# Mutations in a minibinder against a bacterial DUF615 domain-containing protein

The target was a bacterial DUF615 domain-containing protein.

Target sequence: MTKQKEEEFEKPSKSQKKREMSELLSIVKELEALSLKELEVSLDQGLKQKIIELQRIKKGSAKKRQRQHIVKFLSKQDFLFATEDLARLKNSKTAKNQSFREIEILRERLLSNQEEAFESLKDSCPNIDMRKMRTLINLAQQEDEAGSRRNYRELFKVLRNAKELSAKTG

Starting binder sequence: SEEEEEDAERAARRIRRLVSAIDYQIFYLGDDAVEDLVEEYDRIMEARAAGAPPSDVIRALRRVLLPLLRISRELAR

Modelled complex:
Amino acid sequence: MTKQKEEEFEKPSKSQKKREMSELLSIVKELEALSLKELEVSLDQGLKQKIIELQRIKKGSAKKRQRQHIVKFLSKQDFLFATEDLARLKNSKTAKNQSFREIEILRERLLSNQEEAFESLKDSCPNIDMRKMRTLINLAQQEDEAGSRRNYRELFKVLRNAKELSAKTG
Amino acid sequence: SEEEEEDAERAARRIRRLVSAIDYQIFYLGDDAVEDLVEEYDRIMEARAAGAPPSDVIRALRRVLLPLLRISRELAR
């Protein structure tokens, strides 16, 4: 029954590579559809300029060549960062993303031992167990950035749950 | 050497950026929705702490981030 599933460090197959190139093209088309305002906020400057040039081309072989140029550019870089920035931009106005940003900021302020962050936490979440919270913060502060940062992630989840519970007590 | 220092700094920066991106997507999607990817992510980071080559860690983290982004894009539609 149990087969080995530990091929995570292997080189991609031809099928995987073809799928990646197809996904890169889909990403380029999605970036092409962005407004100039959206492009100004989120992208690496080199990628932004290539997308702006693509938007100026109306039709034809020149447009196809520019798309392929950008696909090649992305295949040689961490294109996933551009994709991740795009995802955050598209999600920026949702209540879920606004809550995510608040919690992310609060976590970093707590990990930096900013006294105002502890007050903000008590004000937002009056029923929170501050002793348990301080223990978790200490554990996260001691984690090696090079390793699995389980307490750092757990701190985020605990803060999210505390804020969601406080929002429901009305 | 300076070349080795620059390569190590670039690799560390890439890993930190990938970790930040993966953490964001796991939170955004909910870790229950992507349990298999969270488990793989944790395995990769433990391998990194045990001394796995940075290039292998980067490649493995990209294999986690890409599916997370696909799922996120599909849900945003």

All structures and effects on binding were computed, not measured by experiment.

## A to G at position 49

Changing A to G at position 49, in the binder's second helix, left predicted binding essentially unchanged. The alanine had only grazed target G147, and the glycine brushed G147 and S148 in the same loop. Elsewhere, binder D31 lost its salt bridge to target K157 at no evident net cost. The methyl group seemed to contribute little, and the starting design remained the running best.

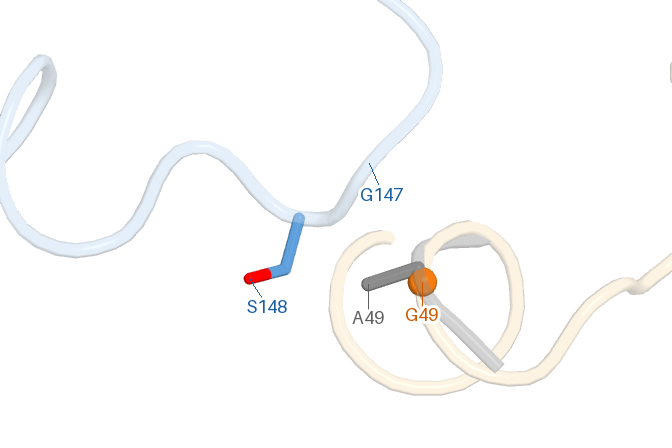
A to G at position 49 near target G147 and S148, with the old binder laid onto the new pose, the old residue in gray, the new in orange and the target's in blue. Throughout, dashed lines are the polar contacts of just the one model drawn; the text follows the consensus of the predictions, so the two can differ.

## R to L at position 48

The neighboring mutation, R to L at position 48, was predicted to impair binding and was dropped. The arginine had rested against target A146, whereas the mutant could not be placed reliably on the target. Leucine may have lacked the reach to meet that loop, or been too greasy for its polar surroundings.

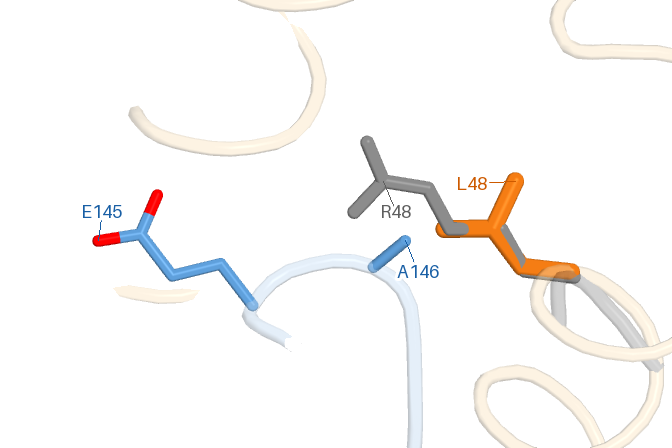
R to L at position 48, laid onto the earlier pose, with target E145 and A146.

## D to R at position 23

Computed binding went down with D to R at position 23, in the first helix, so the aspartate stayed. It had made only glancing contact with target Y152 and R153, yet the mutant had no dependable binding mode. A plausible cause was the charge reversal, which would have put a long, positive side chain beside target R153.

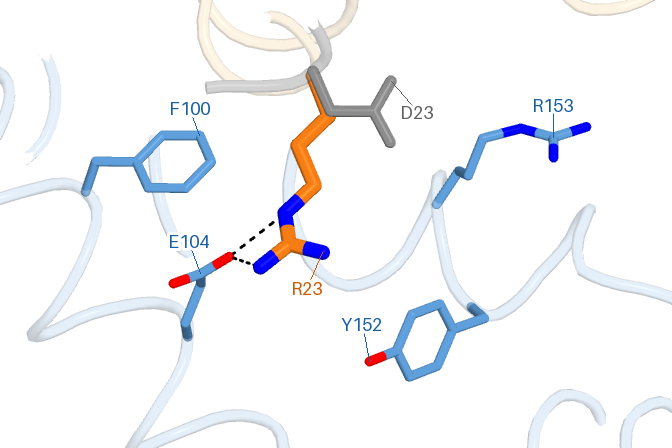
D to R at position 23, with target F100, E104, Y152 and R153.

## L to F at position 18

The mutant with L to F at position 18 was predicted to bind worse and was set aside. This first-helix leucine had packed against target F81. Two phenyl rings can pair well, but no convincing complex emerged, suggesting that the larger, stiffer side chain did not fit where leucine had.

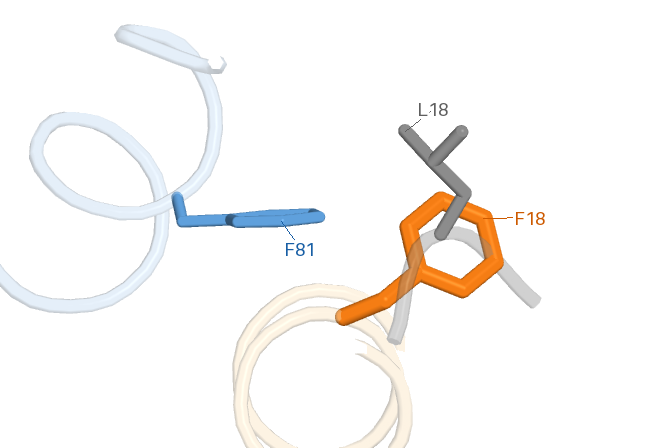
L to F at position 18, superimposed on the earlier pose beside target F81.

## R to A at position 62

In the third helix, R to A at position 62 was predicted to diminish binding and was not kept. The arginine had done two jobs, forming a salt bridge with target D78 and leaning on target L80. Alanine offers no charge and little reach, so it probably gave up both, although the mutant's placement was too uncertain to show this.

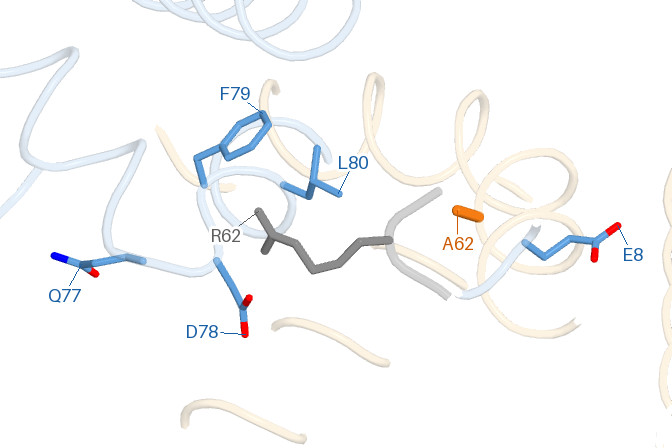
R to A at position 62, laid onto the earlier pose, with target residues including D78, F79 and L80.

## V to K at position 57

Computed binding also fell with V to K at position 57, and the valine was retained. This third-helix residue had made no consistent contact with the target, and the mutant gave no trustworthy complex, so contacts did not explain the result. One possibility was that a charge here disturbed the packing of the binder's own helices.

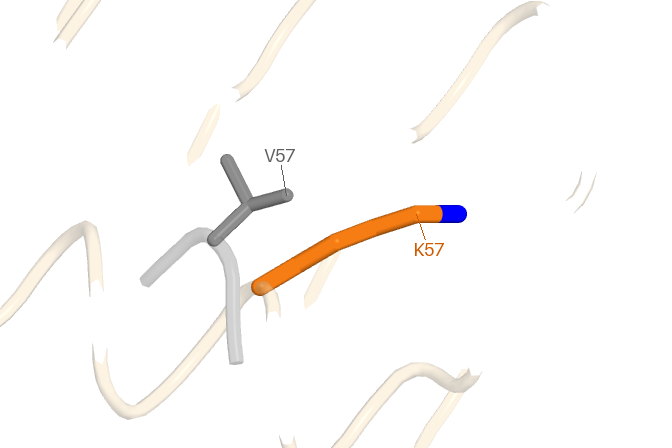
V to K at position 57, laid onto the earlier pose, with no target residue near enough to draw.

## R to H at position 43

Mutating R to H at position 43 made no appreciable difference to predicted binding. Neither side chain engaged the target steadily from this spot on the second helix, which probably explained the tolerance. Binder D42 gained a hydrogen bond to target S148, while binder L69 lost contact with target E84. The starting design was still the running best.

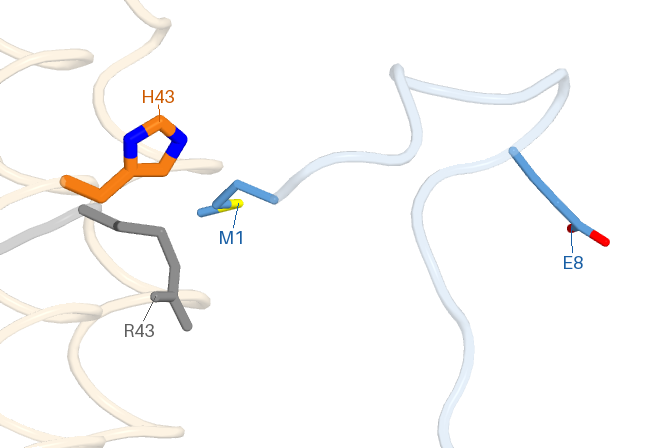
R to H at position 43, with target M1 and E8.

## R to W at position 70

The mutation R to W at position 70 was predicted to impair binding and was discarded. From the third helix, the arginine had lain against target E23 and formed a salt bridge with it. The mutant's position on the target was unresolved. Tryptophan could not replace the charge pairing, and its bulk may have been awkward on this polar surface.

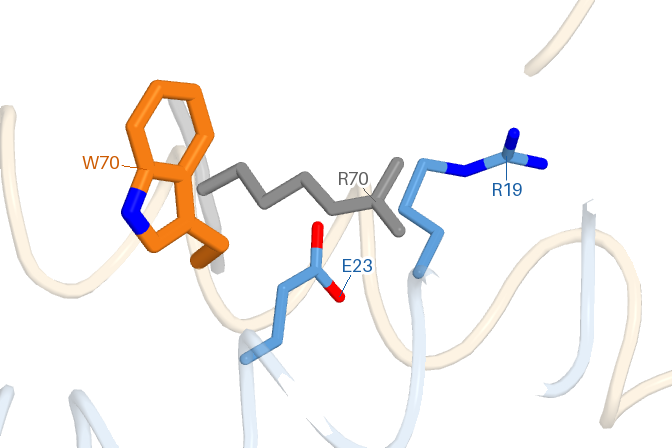
R to W at position 70, overlaid on the earlier pose, with target R19 and E23.

## R to E at position 73

One turn further along, R to E at position 73 lowered computed binding, leaving the running best as it was. The arginine had formed a hydrogen bond with target S26 and a salt bridge with target E30. The mutant could not be docked with confidence, but in the old arrangement its carboxylate would have faced E30, probably turning attraction into repulsion.

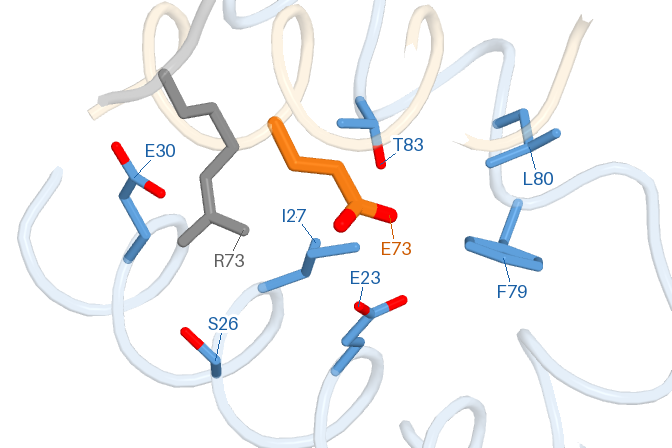
R to E at position 73, laid onto the earlier pose, with target residues including E23, S26 and E30.

## F to A at position 27

Changing F to A at position 27, in the first helix, was predicted to boost binding greatly, and this mutant became the running best. The phenylalanine had touched target F100, F156 and R160. Alanine still met both aromatic rings and gave up only R160.

The surroundings adjusted as well. Binder D23 gained a salt bridge to target R149, binder I26 settled against target R153, and binder Y24 moved its hydrogen bond from target N97 to N91. The likely reading was that the bulky ring had propped the helix away from the target, and that trimming it let its neighbors seat better.

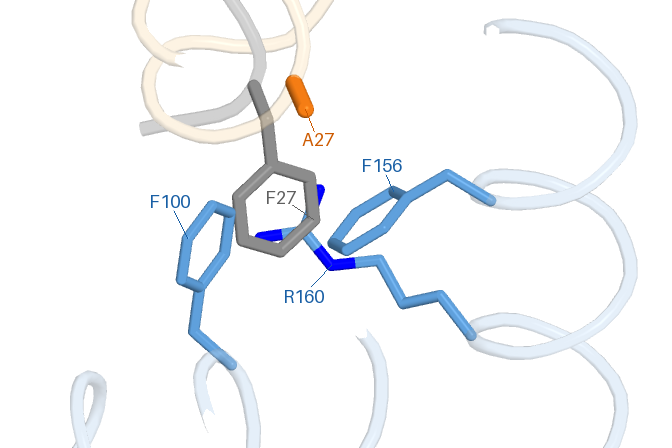
F to A at position 27, with target F100, F156 and R160.

## Y to Q at position 24

On that new background, Y to Q at position 24 was predicted to diminish binding severely and was rejected. The tyrosine had lain against target R88, F100 and E104 while hydrogen bonding to N91. Glutamine kept only the R88 contact. A turn along the first helix, binder Y28 also lost its packing against target N91 and K96 and its backbone hydrogen bond to K96. Glutamine can make hydrogen bonds but lacks a broad aromatic face, which apparently helped hold this whole stretch in place.

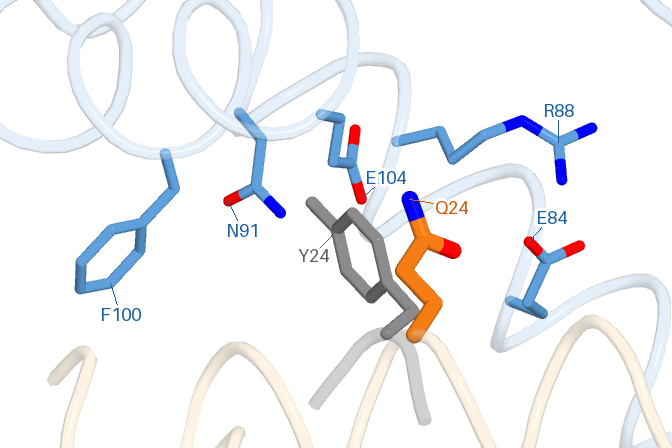
Y to Q at position 24, with target E84, R88, N91, F100 and E104.

## E to D at position 46

The conservative mutation E to D at position 46 was predicted to improve binding and joined A27 in the running best. Like the glutamate, this second-helix aspartate formed a salt bridge with target R150, and it added a hydrogen bond to target S148. Binder D23 meanwhile lost its salt bridge to target R149. A side chain shorter by one methylene may simply have fitted better beside the target loop.

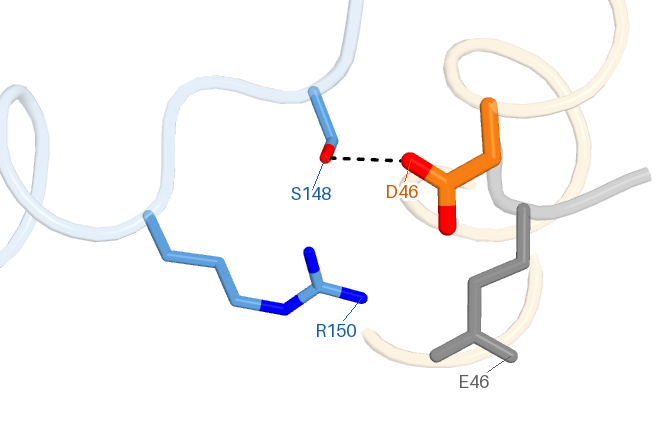
E to D at position 46, with target S148 and R150.

## Y to W at position 28

Computed binding went up with Y to W at position 28, which was carried forward alongside A27 and D46. The first-helix tyrosine had packed against target N91, K96 and F100, with a hydrogen bond to T94 and a backbone hydrogen bond to K96. Tryptophan lost the T94 bond, preserved the rest and also reached N97. Its wider ring system seemed to cover enough extra surface to outweigh the lost polar contact.

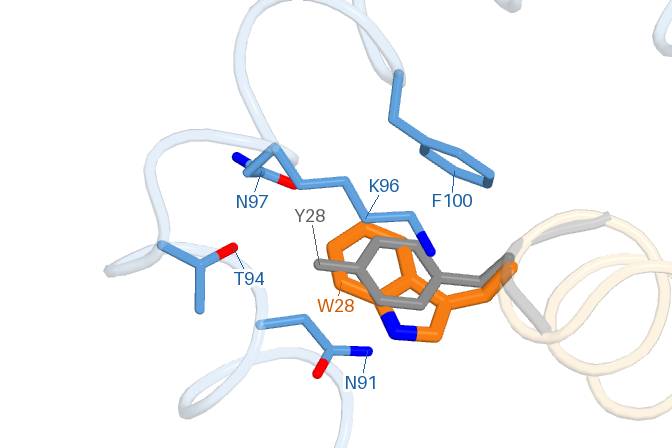
Y to W at position 28, with target N91, T94, K96, N97 and F100.

## D to L at position 46

The mutant with D to L at position 46 was predicted to bind about as well as the running best, which kept its aspartate. Leucine made no steady target contact, giving up the bonds to S148 and R150. Binder D32 lost its salt bridge to target K157, and binder M45 and R48 came away from target S148 and A146, respectively. In exchange, binder D23 packed against target Y152 and binder Y41 against target R149.

The aspartate's polar contacts were thus not indispensable. The new packing may have compensated, or aspartate and leucine, both shorter than glutamate, may each have avoided crowding the loop.

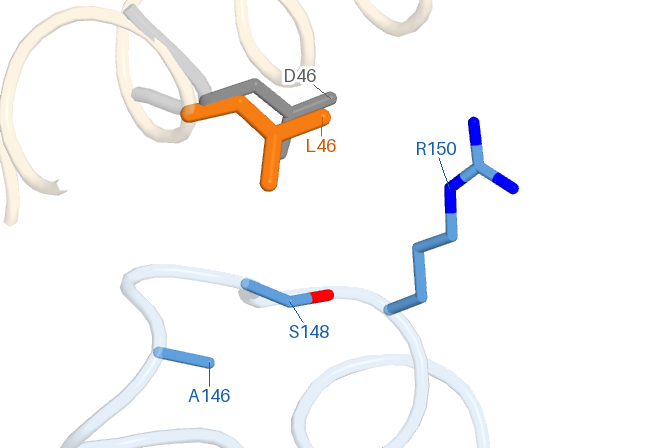
D to L at position 46, with target A146, S148 and R150.

## L to I at position 66

Computed binding held level with L to I at position 66, and the mutation was not adopted. The third-helix leucine had contacted target F79 and L80, whereas isoleucine reached only L80. Binder R70 also lost its packing against target R19. Hydrophobic contact with L80 appeared sufficient, with either pattern of branching.

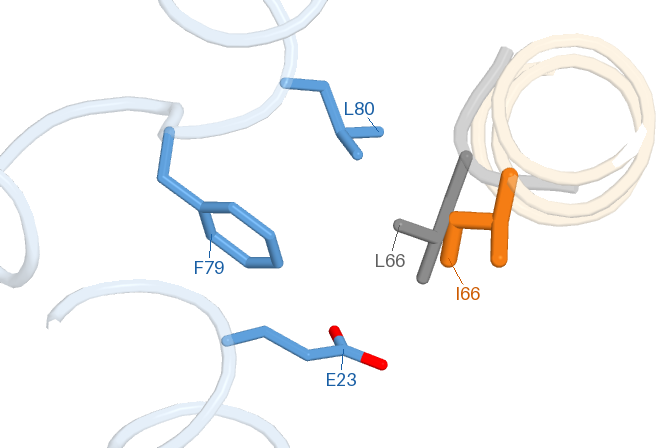
L to I at position 66, with target E23, F79 and L80.

## The final design and what the target wanted

The best design overall combined F to A at position 27, E to D at position 46 and Y to W at position 28. It was predicted to bind far better than the starting design, through a confidently modelled interface.

Final binder sequence: SEEEEEDAERAARRIRRLVSAIDYQIAWLGDDAVEDLVEEYDRIMDARAAGAPPSDVIRALRRVLLPLLRISRELAR

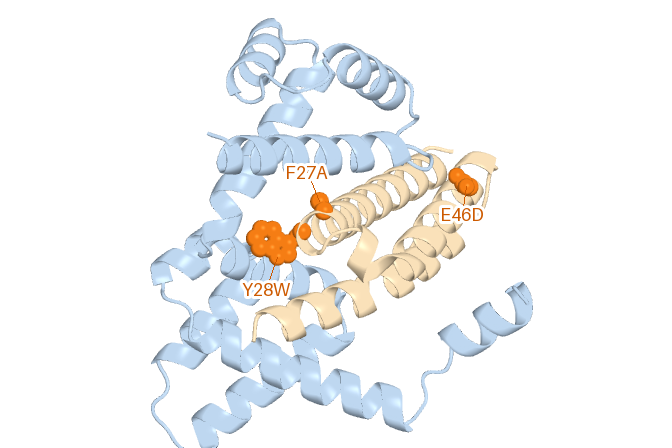
The final complex, with the target in pale blue, the binder in pale orange and the side chains that differ from the start as orange spheres.

On the binder's first helix, the predictions favored a small residue flanked by aromatics: alanine at 27 against target F100 and F156, tyrosine at 24 against R88 and F100, and tryptophan at 28 across N91, K96, N97 and F100. Aliphatic side chains suited the patch around target L80 and F81, with leucine at 18 and either leucine or isoleucine at 66.

They also favored complementary charges, with binder arginines at 62, 70 and 73 facing target D78, E23 and E30. Near the target's basic R150 and R153, aspartate was preferred to arginine at binder position 23 and to glutamate at 46, although leucine served about equally at 46. The changes to avoid, by these predictions, were a bulky ring at 18 or 27, loss of the ring at 24, replacement of the arginines at 48, 62, 70 or 73, and a positive charge at 23 or 57.